# Side-chain swaps in a nanobody against a DUF3892 protein

The target, a DUF3892 domain-containing protein from Chloroflexota: MLKPIFSRPKYDGVVEAVHYEDDGQVAWVRAYERRGPTWSDHVLLDRQTLINRLKKGRRFYAGDRNEFQASEFEVSSRIKLVKTKNGEAIVLGKDKAEKDDLGSLPVI

The starting binder, a nanobody: QVQLQESGGGLVQAGGSLRLSCAASGSDISDDIMGWYRQAPGKQREFVAISYRTSVVYAGSVKGRFTISRDNAKNTVYLQMNSLEPEDTAVYYCNVVQGFRYYWGQGTQVTVSA

In silico complex, binder last:
């Protein structure tokens, strides 16, 4: 009888709210990040930090911490980095975009 | 509900320093997103520095020169501005986010002369 030693984590970060610059770019997000077997408290990530996380293969999803099970999250779509004419865009669930768009995430 | 009062603005020569203060009343702000924003004449308001718990974010144009800090016992947030440049001239606003609402102070003028 074989038991798996470790289950692969399904995601590495959860973004729960976003602040946009006036030009529509993500300025910063409020998020949780996985810290090995545990999760951080709320952190702020600026645009470039979030981009760097995504480029390093960290998987971020839009979501919220479960109110009754603090180690669990309710997540929706994956946050992705897509190429544009002039650089990169941070998007929710899309494969193409010309600007940042985290969809229905609460804006703060 | 929460009311914010900025202070510490003024006229300073390029290369100089200023420390802005933002005192909050009507609500404890120790667990809220607090920030500094600025608006120069003819420009849009932009974020300068945001603080939440141990997390801090700076605008690229001020990284390494500006430092946001808190004194929760005084319900106050600060912005230490070093190596000031004429381009830092603006009205500086303190804000707090409670729930999903922004609350703003009246602003304090910072003028950096060449």
């Amino acid at each position: 009888m074989l038991k798996p030693i470790f289950s692969r984590p399904k995601y590495d970060g959860v973004v729960e709210a976003v602040h946009y610059e006036d030009d529509g770019q993500v300025a910063w997000v409020r998020a949780y990040e996985r810290r090995g077997p545990t999760w951080s408290d709320h952190v702020l990530l600026d645009r470039q930090t979030l981009i760097n996380r995504l480029k390093k293969g960290r998987r971020f999803y839009a979501g919220d911490r479960n109110e009754f099970q603090a180690s669990e999250f309710e997540v929706s779509s994956r946050i992705k980095l897509v190429k544009t004419k002039n650089g990169e865009a941070i998007v929710l669930g899309k494969d193409k975009a010309e600007k940042d768009d985290l969809g229905s995430l609460p804006v703060i | 509900q929460v009311q914010l009062q900025e202070s510490g603005g003024g006229l300073v020569q390029a290369g100089g320093s200023l420390r802005l203060s933002c005192a909050a009343s009507g609500s404890d702000i120790s667990d809220d997103i607090m920030g500094w924003y600025r608006q120069a004449p003819g420009k849009q308001r932009e974020f300068v520095a945001i603080s939440y718990r141990t997390s801090v974010v700076y605008a690229g144009s001020v990284k390494g020169r500006f430092t946001i800090s808190r004194d929760n016992a005084k319900n106050t947030v600060y912005l230490q501005m070093n190596s000031l440049e004429p381009e830092d001239t603006a009205v500086y606003y303190c804000n707090v986010v409670q729930g999903f609402r922004y609350y703003w102070g009246q602003g304090t003028q910072v003028t950096v002369s060449a």

The site spans target strands carrying His19, Trp28, Arg30, Val43, Leu44 and Asp46, and loops carrying Glu21, Asp22, Asp41, His42, Pro106 and Ile108. The nanobody meets it with its framework and its binding loops, CDR1, CDR2 and CDR3.

All structures and outcomes here are computed, and none is confirmed by experiment. Every swap is in the binder, numbered sequentially along its chain. Each trial is compared with the parent sequence, the best design up to that point.

## Aspartate 31 to glycine

Q: True or false: with this CDR1 swap, the binder is predicted to bind less well than the parent sequence.

A: True. Asp31 has no lasting hold on the target, so contacts do not explain why the variant cannot be placed reliably. Glycine may loosen the loop.

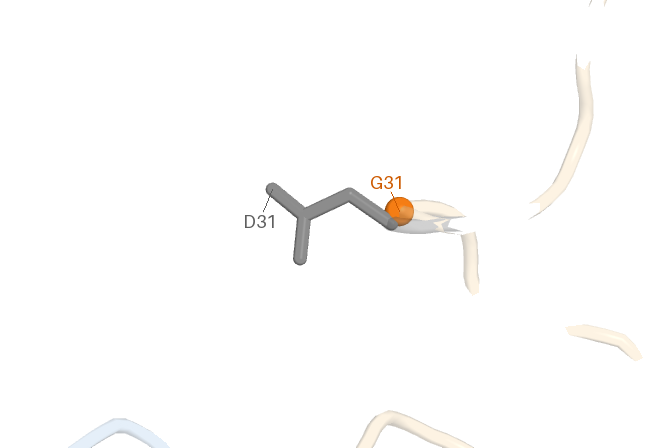
Aspartate 31 to glycine, with the old side chain gray and the new orange; target residues, blue in these close-ups, are too distant to appear here. The close-ups each come from a single predicted structure, whose polar contacts are dashed; the text counts only contacts that most of the models share.

## Tyrosine 52 to glycine, arginine 53 to isoleucine, serine 55 to threonine

Q: Is the predicted effect of these CDR2 swaps on affinity enhancing, neutral or detrimental?

A: Strongly detrimental. In the parent sequence, Tyr52 lies against target Arg30, His42 and Leu44 and hydrogen-bonds to His42. Arg53 forms a salt bridge with target Asp41, and Ser55 hydrogen-bonds to the target's Leu44 backbone. The variant finds no dependable position, and no single swap can be blamed.

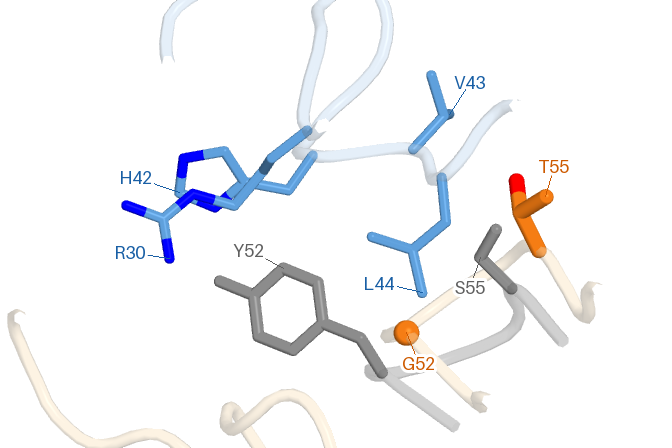
Serine 55 to threonine and tyrosine 52 to glycine, with target Arg30, His42, Val43 and Leu44.

## Serine 55 to threonine

Q: Would this swap alone hurt the binder's modelled grip?

A: Yes, severely, and the docking becomes uncertain. Ser55 nestles against target Val43 and Leu44 while bonding to the latter's backbone. Threonine keeps the hydroxyl but adds a methyl group, which may fit poorly so close to the strand.

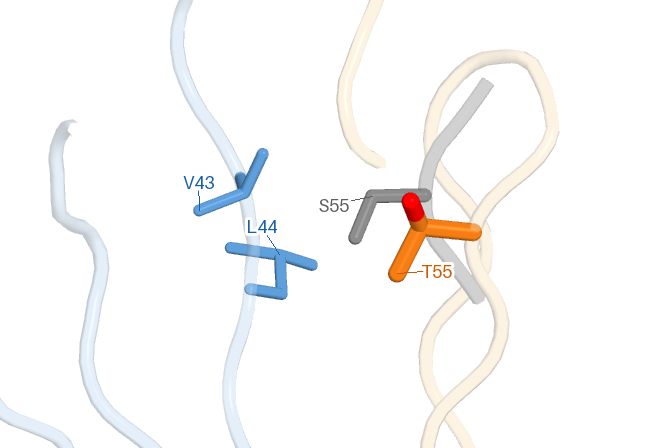
Serine 55 to threonine, beside target Val43 and Leu44.

## Arginine 53 to isoleucine

Q: Does this swap enhance predicted binding?

A: No, it reduces it, and leaves the binder's placement in doubt. Arg53 rests against target Asp41 and pairs with its negative charge, which uncharged isoleucine cannot do.

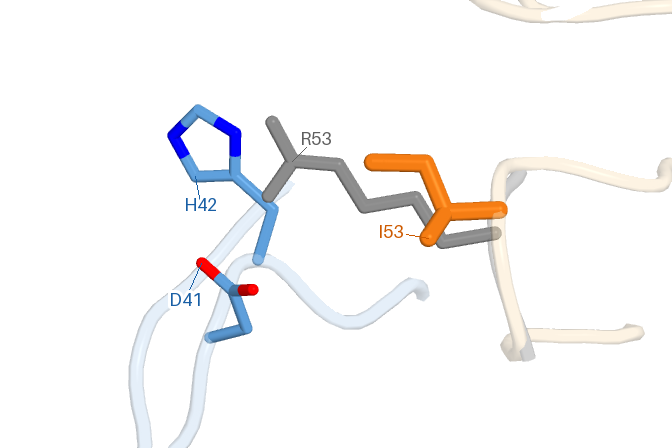
Arginine 53 to isoleucine, near target Asp41 and His42.

## Isoleucine 50 to methionine, serine 55 to aspartate, phenylalanine 100 to leucine

Q: After these swaps, is the binder expected to bind more or less avidly?

A: Far less avidly, with no trustworthy arrangement. In the parent sequence, Ile50 in CDR2 touches target Trp28 and Leu44, and Phe100 in CDR3 covers target Pro106 and Ile108. Both are reshaped, while Asp55 brings a charge where serine meets the target's backbone. Any of these could contribute.

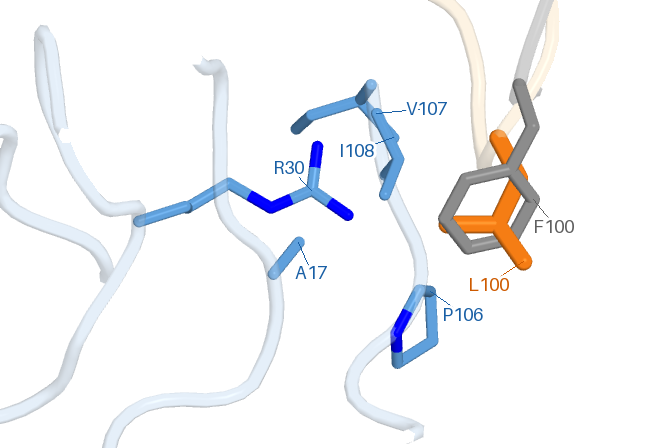
Phenylalanine 100 to leucine, with target Arg30, Pro106 and Ile108.

## Isoleucine 29 to threonine, serine 55 to threonine

Q: True or false: with this pair, modelled binding falls below that of the parent sequence.

A: True, far below, and the complex is poorly defined. Ile29 in CDR1 makes no consistent target contact. Thr55 alone gives a large loss too, so it is the likely cause.

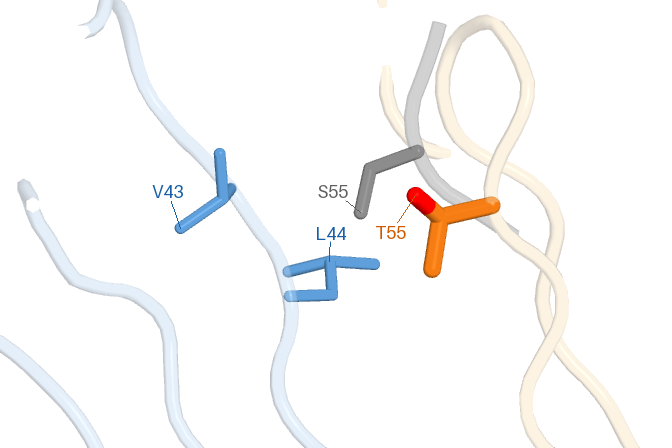
Serine 55 to threonine, next to target Val43 and Leu44.

## Serine 55 to isoleucine, phenylalanine 100 to valine

Q: How does the computed effect of this pair classify: enhancing, neutral or detrimental?

A: Highly detrimental, without a clear docking position. Ile55 lacks the hydroxyl that can bond to the target's Leu44 backbone, and Val100 offers less surface to target Pro106 and Ile108. Their effects are not separated.

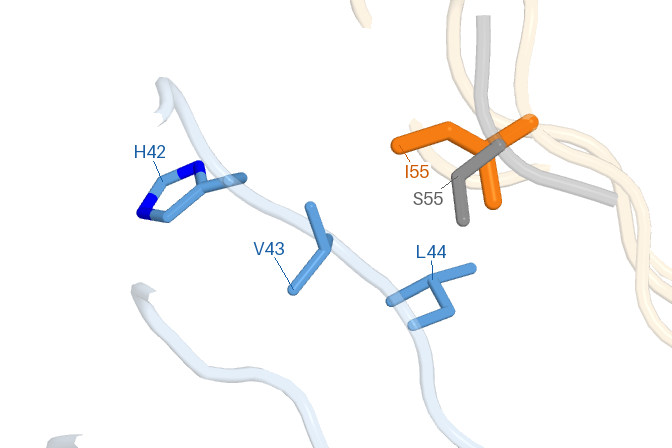
Serine 55 to isoleucine, with target His42, Val43 and Leu44.

## Glycine 99 to methionine, phenylalanine 100 to glutamine, tyrosine 102 to isoleucine

Q: Would these CDR3 swaps hurt the predicted grip?

A: No, they would improve it. Gly99 grazes target Ile108, whereas Met99 has no regular partner. Gln100 only brushes target Arg30, Pro106 and Ile108, replacing firmer packing on the last two. Ile102 still leans on target Ile108 but gives up tyrosine's hydrogen bonds to that residue's backbone and to target His19. These thinner contacts do not explain the gain, which belongs to the set. All three carry forward.

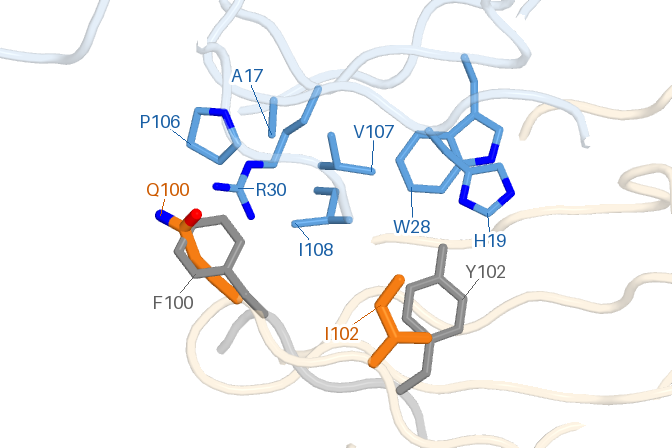
Phenylalanine 100 to glutamine and tyrosine 102 to isoleucine, with target His19, Arg30, Pro106 and Ile108.

## Isoleucine 50 to tryptophan

Q: Does this swap enhance modelled binding?

A: No, it reduces it sharply, and no convincing complex emerges. Ile50 sits against target Trp28 and Leu44, where tryptophan's double ring is probably too bulky.

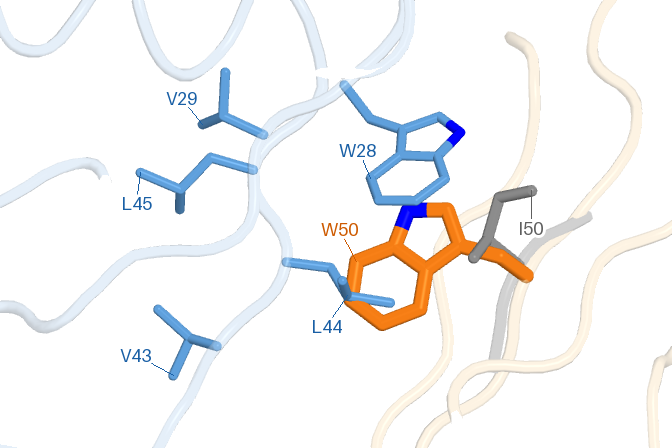
Isoleucine 50 to tryptophan, overlaid on the parent sequence's pose, with target Trp28, Val43 and Leu44.

## Valine 97 to isoleucine

Q: After this CDR3 swap, is predicted binding more or less avid?

A: Less avid, it seems. Ile97 keeps valine's contact with target Ile108 and also reaches target Trp28. The added contact does not account for a loss, though the longer side chain may crowd its neighbours.

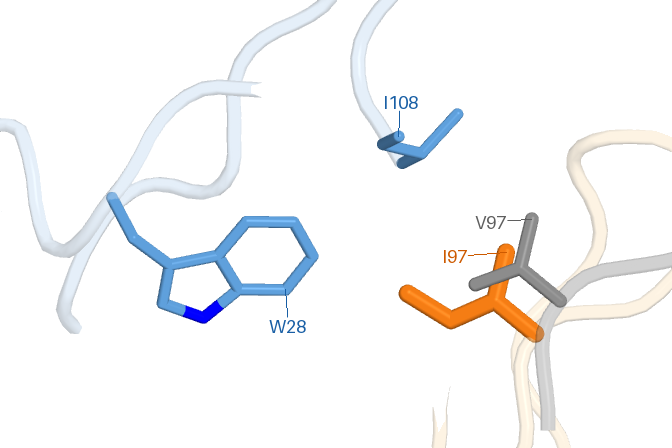
Valine 97 to isoleucine, with target Trp28 and Ile108.

## Aspartate 31 to glycine, tyrosine 52 to glycine

Q: True or false: with these glycines, the binder is expected to bind less well than the parent sequence.

A: True. Position 31 stays clear of the target. Gly52 merely skims target Leu44, losing the ring's contacts with target Arg30 and His42, and binder Ser55 stops packing against target Val43 and Leu44. Tyrosine may support this whole stretch, although Gly31 could share the blame.

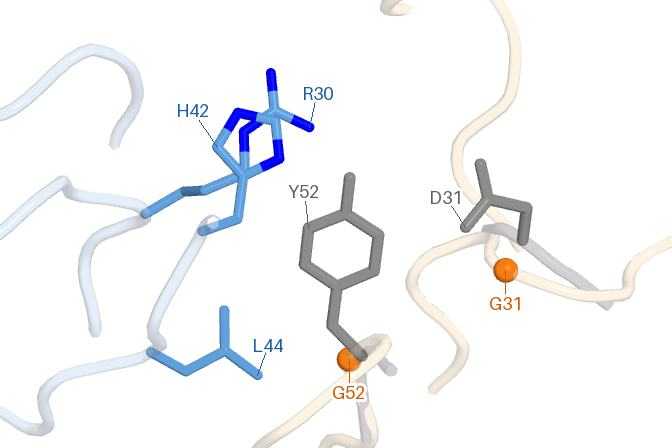
Tyrosine 52 to glycine and aspartate 31 to glycine, with target Arg30, His42 and Leu44.

## Isoleucine 50 to tyrosine, tyrosine 52 to valine, tyrosine 58 to leucine

Q: Is the modelled effect of these CDR2 swaps enhancing, neutral or detrimental?

A: Very detrimental, and the binder's position is unresolved. Tyr50 adds bulk beside target Trp28, Val52 cannot make tyrosine's hydrogen bond to target His42, and Leu58 replaces a ring that only grazes target Asp46. Crowding and lost contacts may both matter.

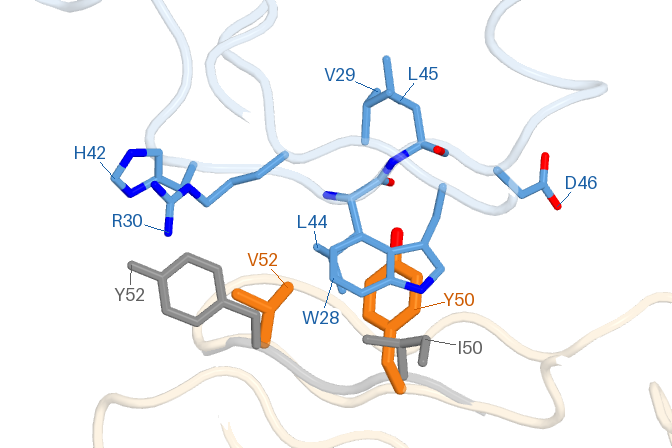
Tyrosine 52 to valine and isoleucine 50 to tyrosine, overlaid on the parent sequence's pose, with target Trp28, Arg30, His42 and Leu44.

## Arginine 53 to isoleucine, with the revised CDR3

Q: Would this swap hurt the predicted grip in the current parent sequence?

A: Yes, it would weaken it. The salt bridge to target Asp41 disappears, and Ile53 finds no lasting partner. This acidic loop residue appears to want a positive charge opposite it.

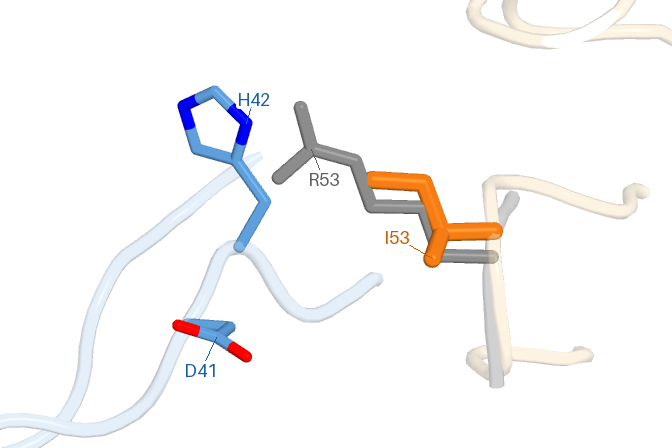
Arginine 53 to isoleucine, opposite target Asp41 and His42.

## Tyrosine 52 to glycine, serine 55 to threonine, isoleucine 102 to lysine

Q: Do these swaps enhance computed binding?

A: No, they reduce it. Gly52 again gives up target Arg30 and His42. Thr55 keeps the bond to the target's Leu44 backbone but packs only against target Val43. Lys102 still rests on target Ile108. Elsewhere, binder Ile33 gains target Arg30 and Leu44, and binder Gln100 settles against target Ile108. The loss is milder than in other Thr55 variants, perhaps because removing the ring at 52 makes room, though the earlier Gly52 and Thr55 combination fares very poorly.

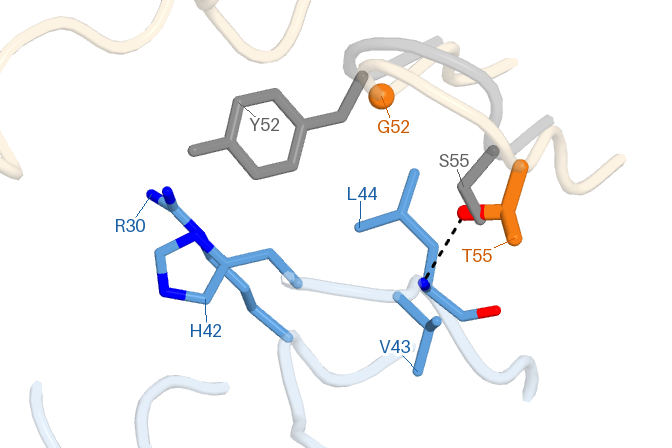
Serine 55 to threonine and tyrosine 52 to glycine, beside target Arg30, His42, Val43 and Leu44.

## Arginine 53 to isoleucine, glutamine 100 to phenylalanine

Q: After this pair, does the modelled binder hold on more or less avidly?

A: Much less avidly, with no reliable placement. Ile53 cannot pair with target Asp41, and Phe100 returns a ring where glutamine lightly touches target Arg30, Pro106 and Ile108. Ile53 alone costs less, suggesting that glutamine suits position 100 better in this background.

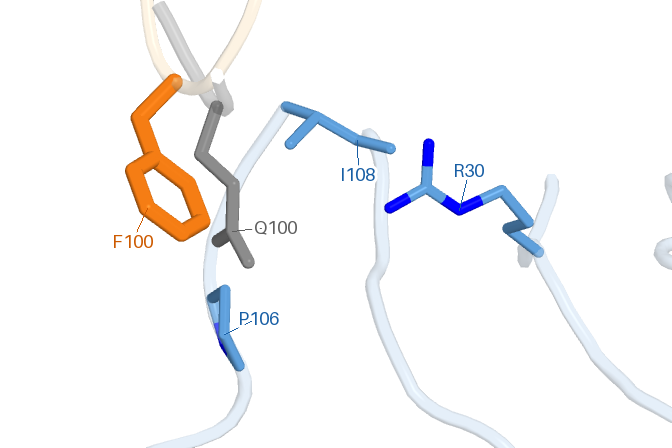
Glutamine 100 to phenylalanine, with target Arg30, Pro106 and Ile108.

## Valine 57 to isoleucine, isoleucine 102 to threonine

Q: True or false: with this pair, predicted binding is weaker than in the parent sequence.

A: False; it is stronger. In CDR2, Val57 touches target Leu44, while the longer Ile57 also reaches target Trp28 and Asp46. In CDR3, Thr102 trades packing on target Ile108 for a hydrogen bond to its backbone. Fuller packing and the new bond could each help. Both swaps carry forward.

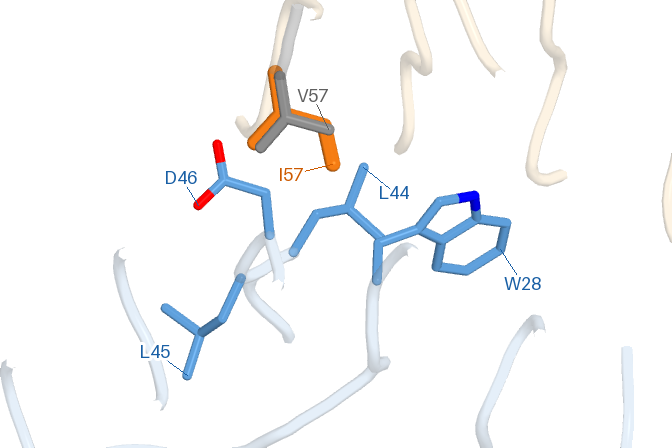
Valine 57 to isoleucine, with target Trp28, Leu44 and Asp46.

## Isoleucine 50 to valine

Q: Is the predicted effect of this swap enhancing, neutral or detrimental?

A: Enhancing, and Val50 joins the parent sequence. It touches the same target residues, Trp28 and Leu44, so contacts alone give no explanation. With one carbon fewer it may fit more easily, particularly now that binder Ile57 shares those partners. That agrees with the poor showing of variants carrying methionine, tyrosine or tryptophan here.

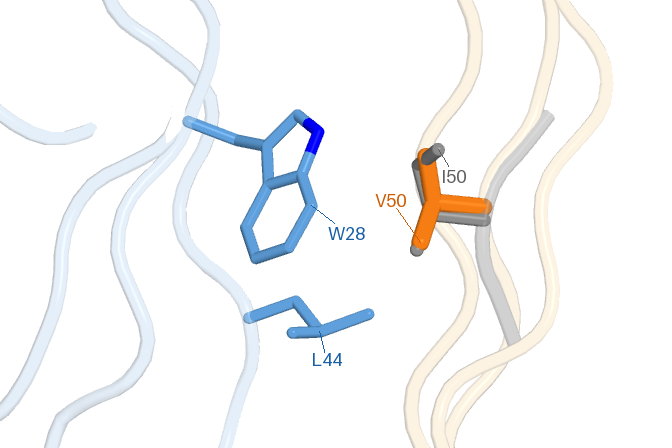
Isoleucine 50 to valine, against target Trp28 and Leu44.

## Arginine 53 to isoleucine, serine 55 to threonine, methionine 99 to glycine

Q: Would these swaps hurt the computed grip?

A: Yes, greatly. Ile53 loses target Asp41, and Thr55 keeps its packing on target Leu44 but loses the backbone bond and target Val43. Gly99 gains a backbone hydrogen bond to target Arg30, and binder Ile33 reaches target Leu44. In the framework, however, Tyr37 loses its hydrogen bond to target Trp28 and Gln44 lets go of target Asp23, suggesting that the whole binder shifts.

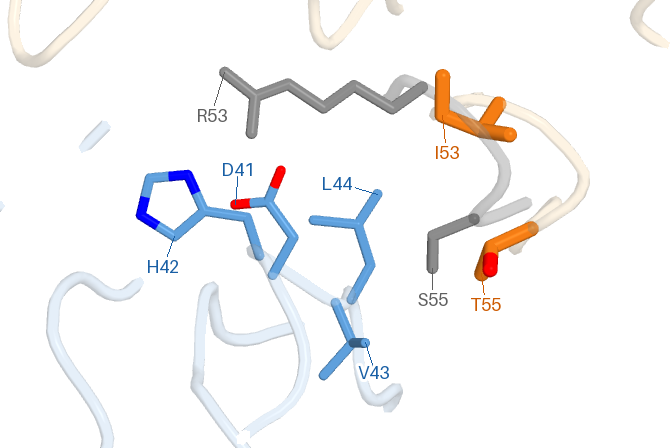
Serine 55 to threonine and arginine 53 to isoleucine, with target Asp41, His42, Val43 and Leu44.

## Serine 55 to threonine, with Val50 and Ile57

Q: Does this swap enhance predicted binding in the current parent sequence?

A: No, it reduces it steeply, and the docking is again uncertain. Even with new neighbours, serine's place against target Val43 and Leu44 seems to accommodate an extra methyl group poorly.

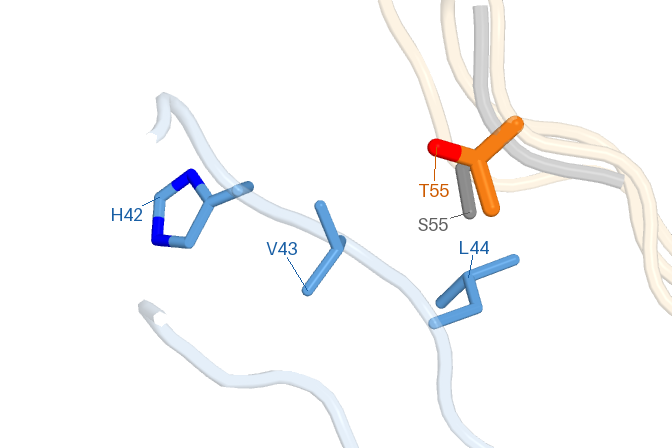
Serine 55 to threonine, overlaid on the parent sequence's pose, with target His42, Val43 and Leu44.

## The resulting design

The best design overall: QVQLQESGGGLVQAGGSLRLSCAASGSDISDDIMGWYRQAPGKQREFVAVSYRTSVIYAGSVKGRFTISRDNAKNTVYLQMNSLEPEDTAVYYCNVVQMQRTYWGQGTQVTVSA

It carries Val50, Ile57, Met99, Gln100 and Thr102. Its predicted binding is far better than the starting nanobody's, with moderate confidence in the modelled interface.

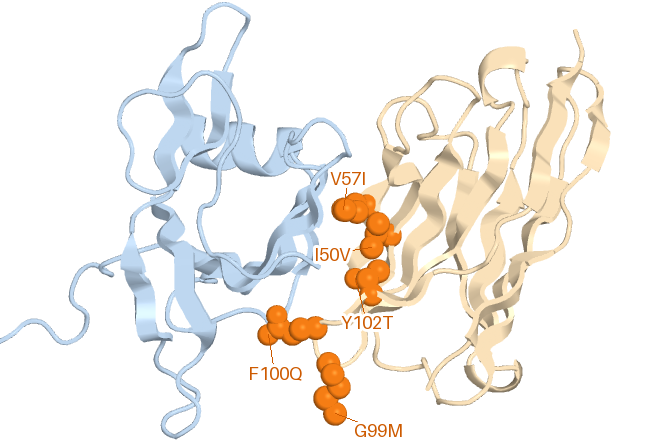
The final complex, with the target pale blue, the binder pale orange and side chains that differ from the start as orange spheres.

## What this target wants

The predictions favor a closely fitted CDR2: tyrosine at 52 against target Arg30, His42 and Leu44, arginine at 53 for target Asp41, and a small serine at 55 bonding to the target's Leu44 backbone. The hydrophobic patch at target Trp28 and Leu44 suits compact valine at 50, alongside isoleucine at 57.

In CDR3, they favor valine at 97 against target Ile108, and Met99, Gln100 and Thr102 over the starting residues, though these last three, like Ile57, are tested only in combinations. Framework residues Tyr37, Gln44, Arg45 and Phe47, never varied, complete the interface at target His19, Trp28 and the acidic loop from Glu21 to Asp23.

The predictions argue against bulk at 50, anything larger than serine at 55, isoleucine at 97, glycine at 31, and removing the ring at 52 or the charge at 53.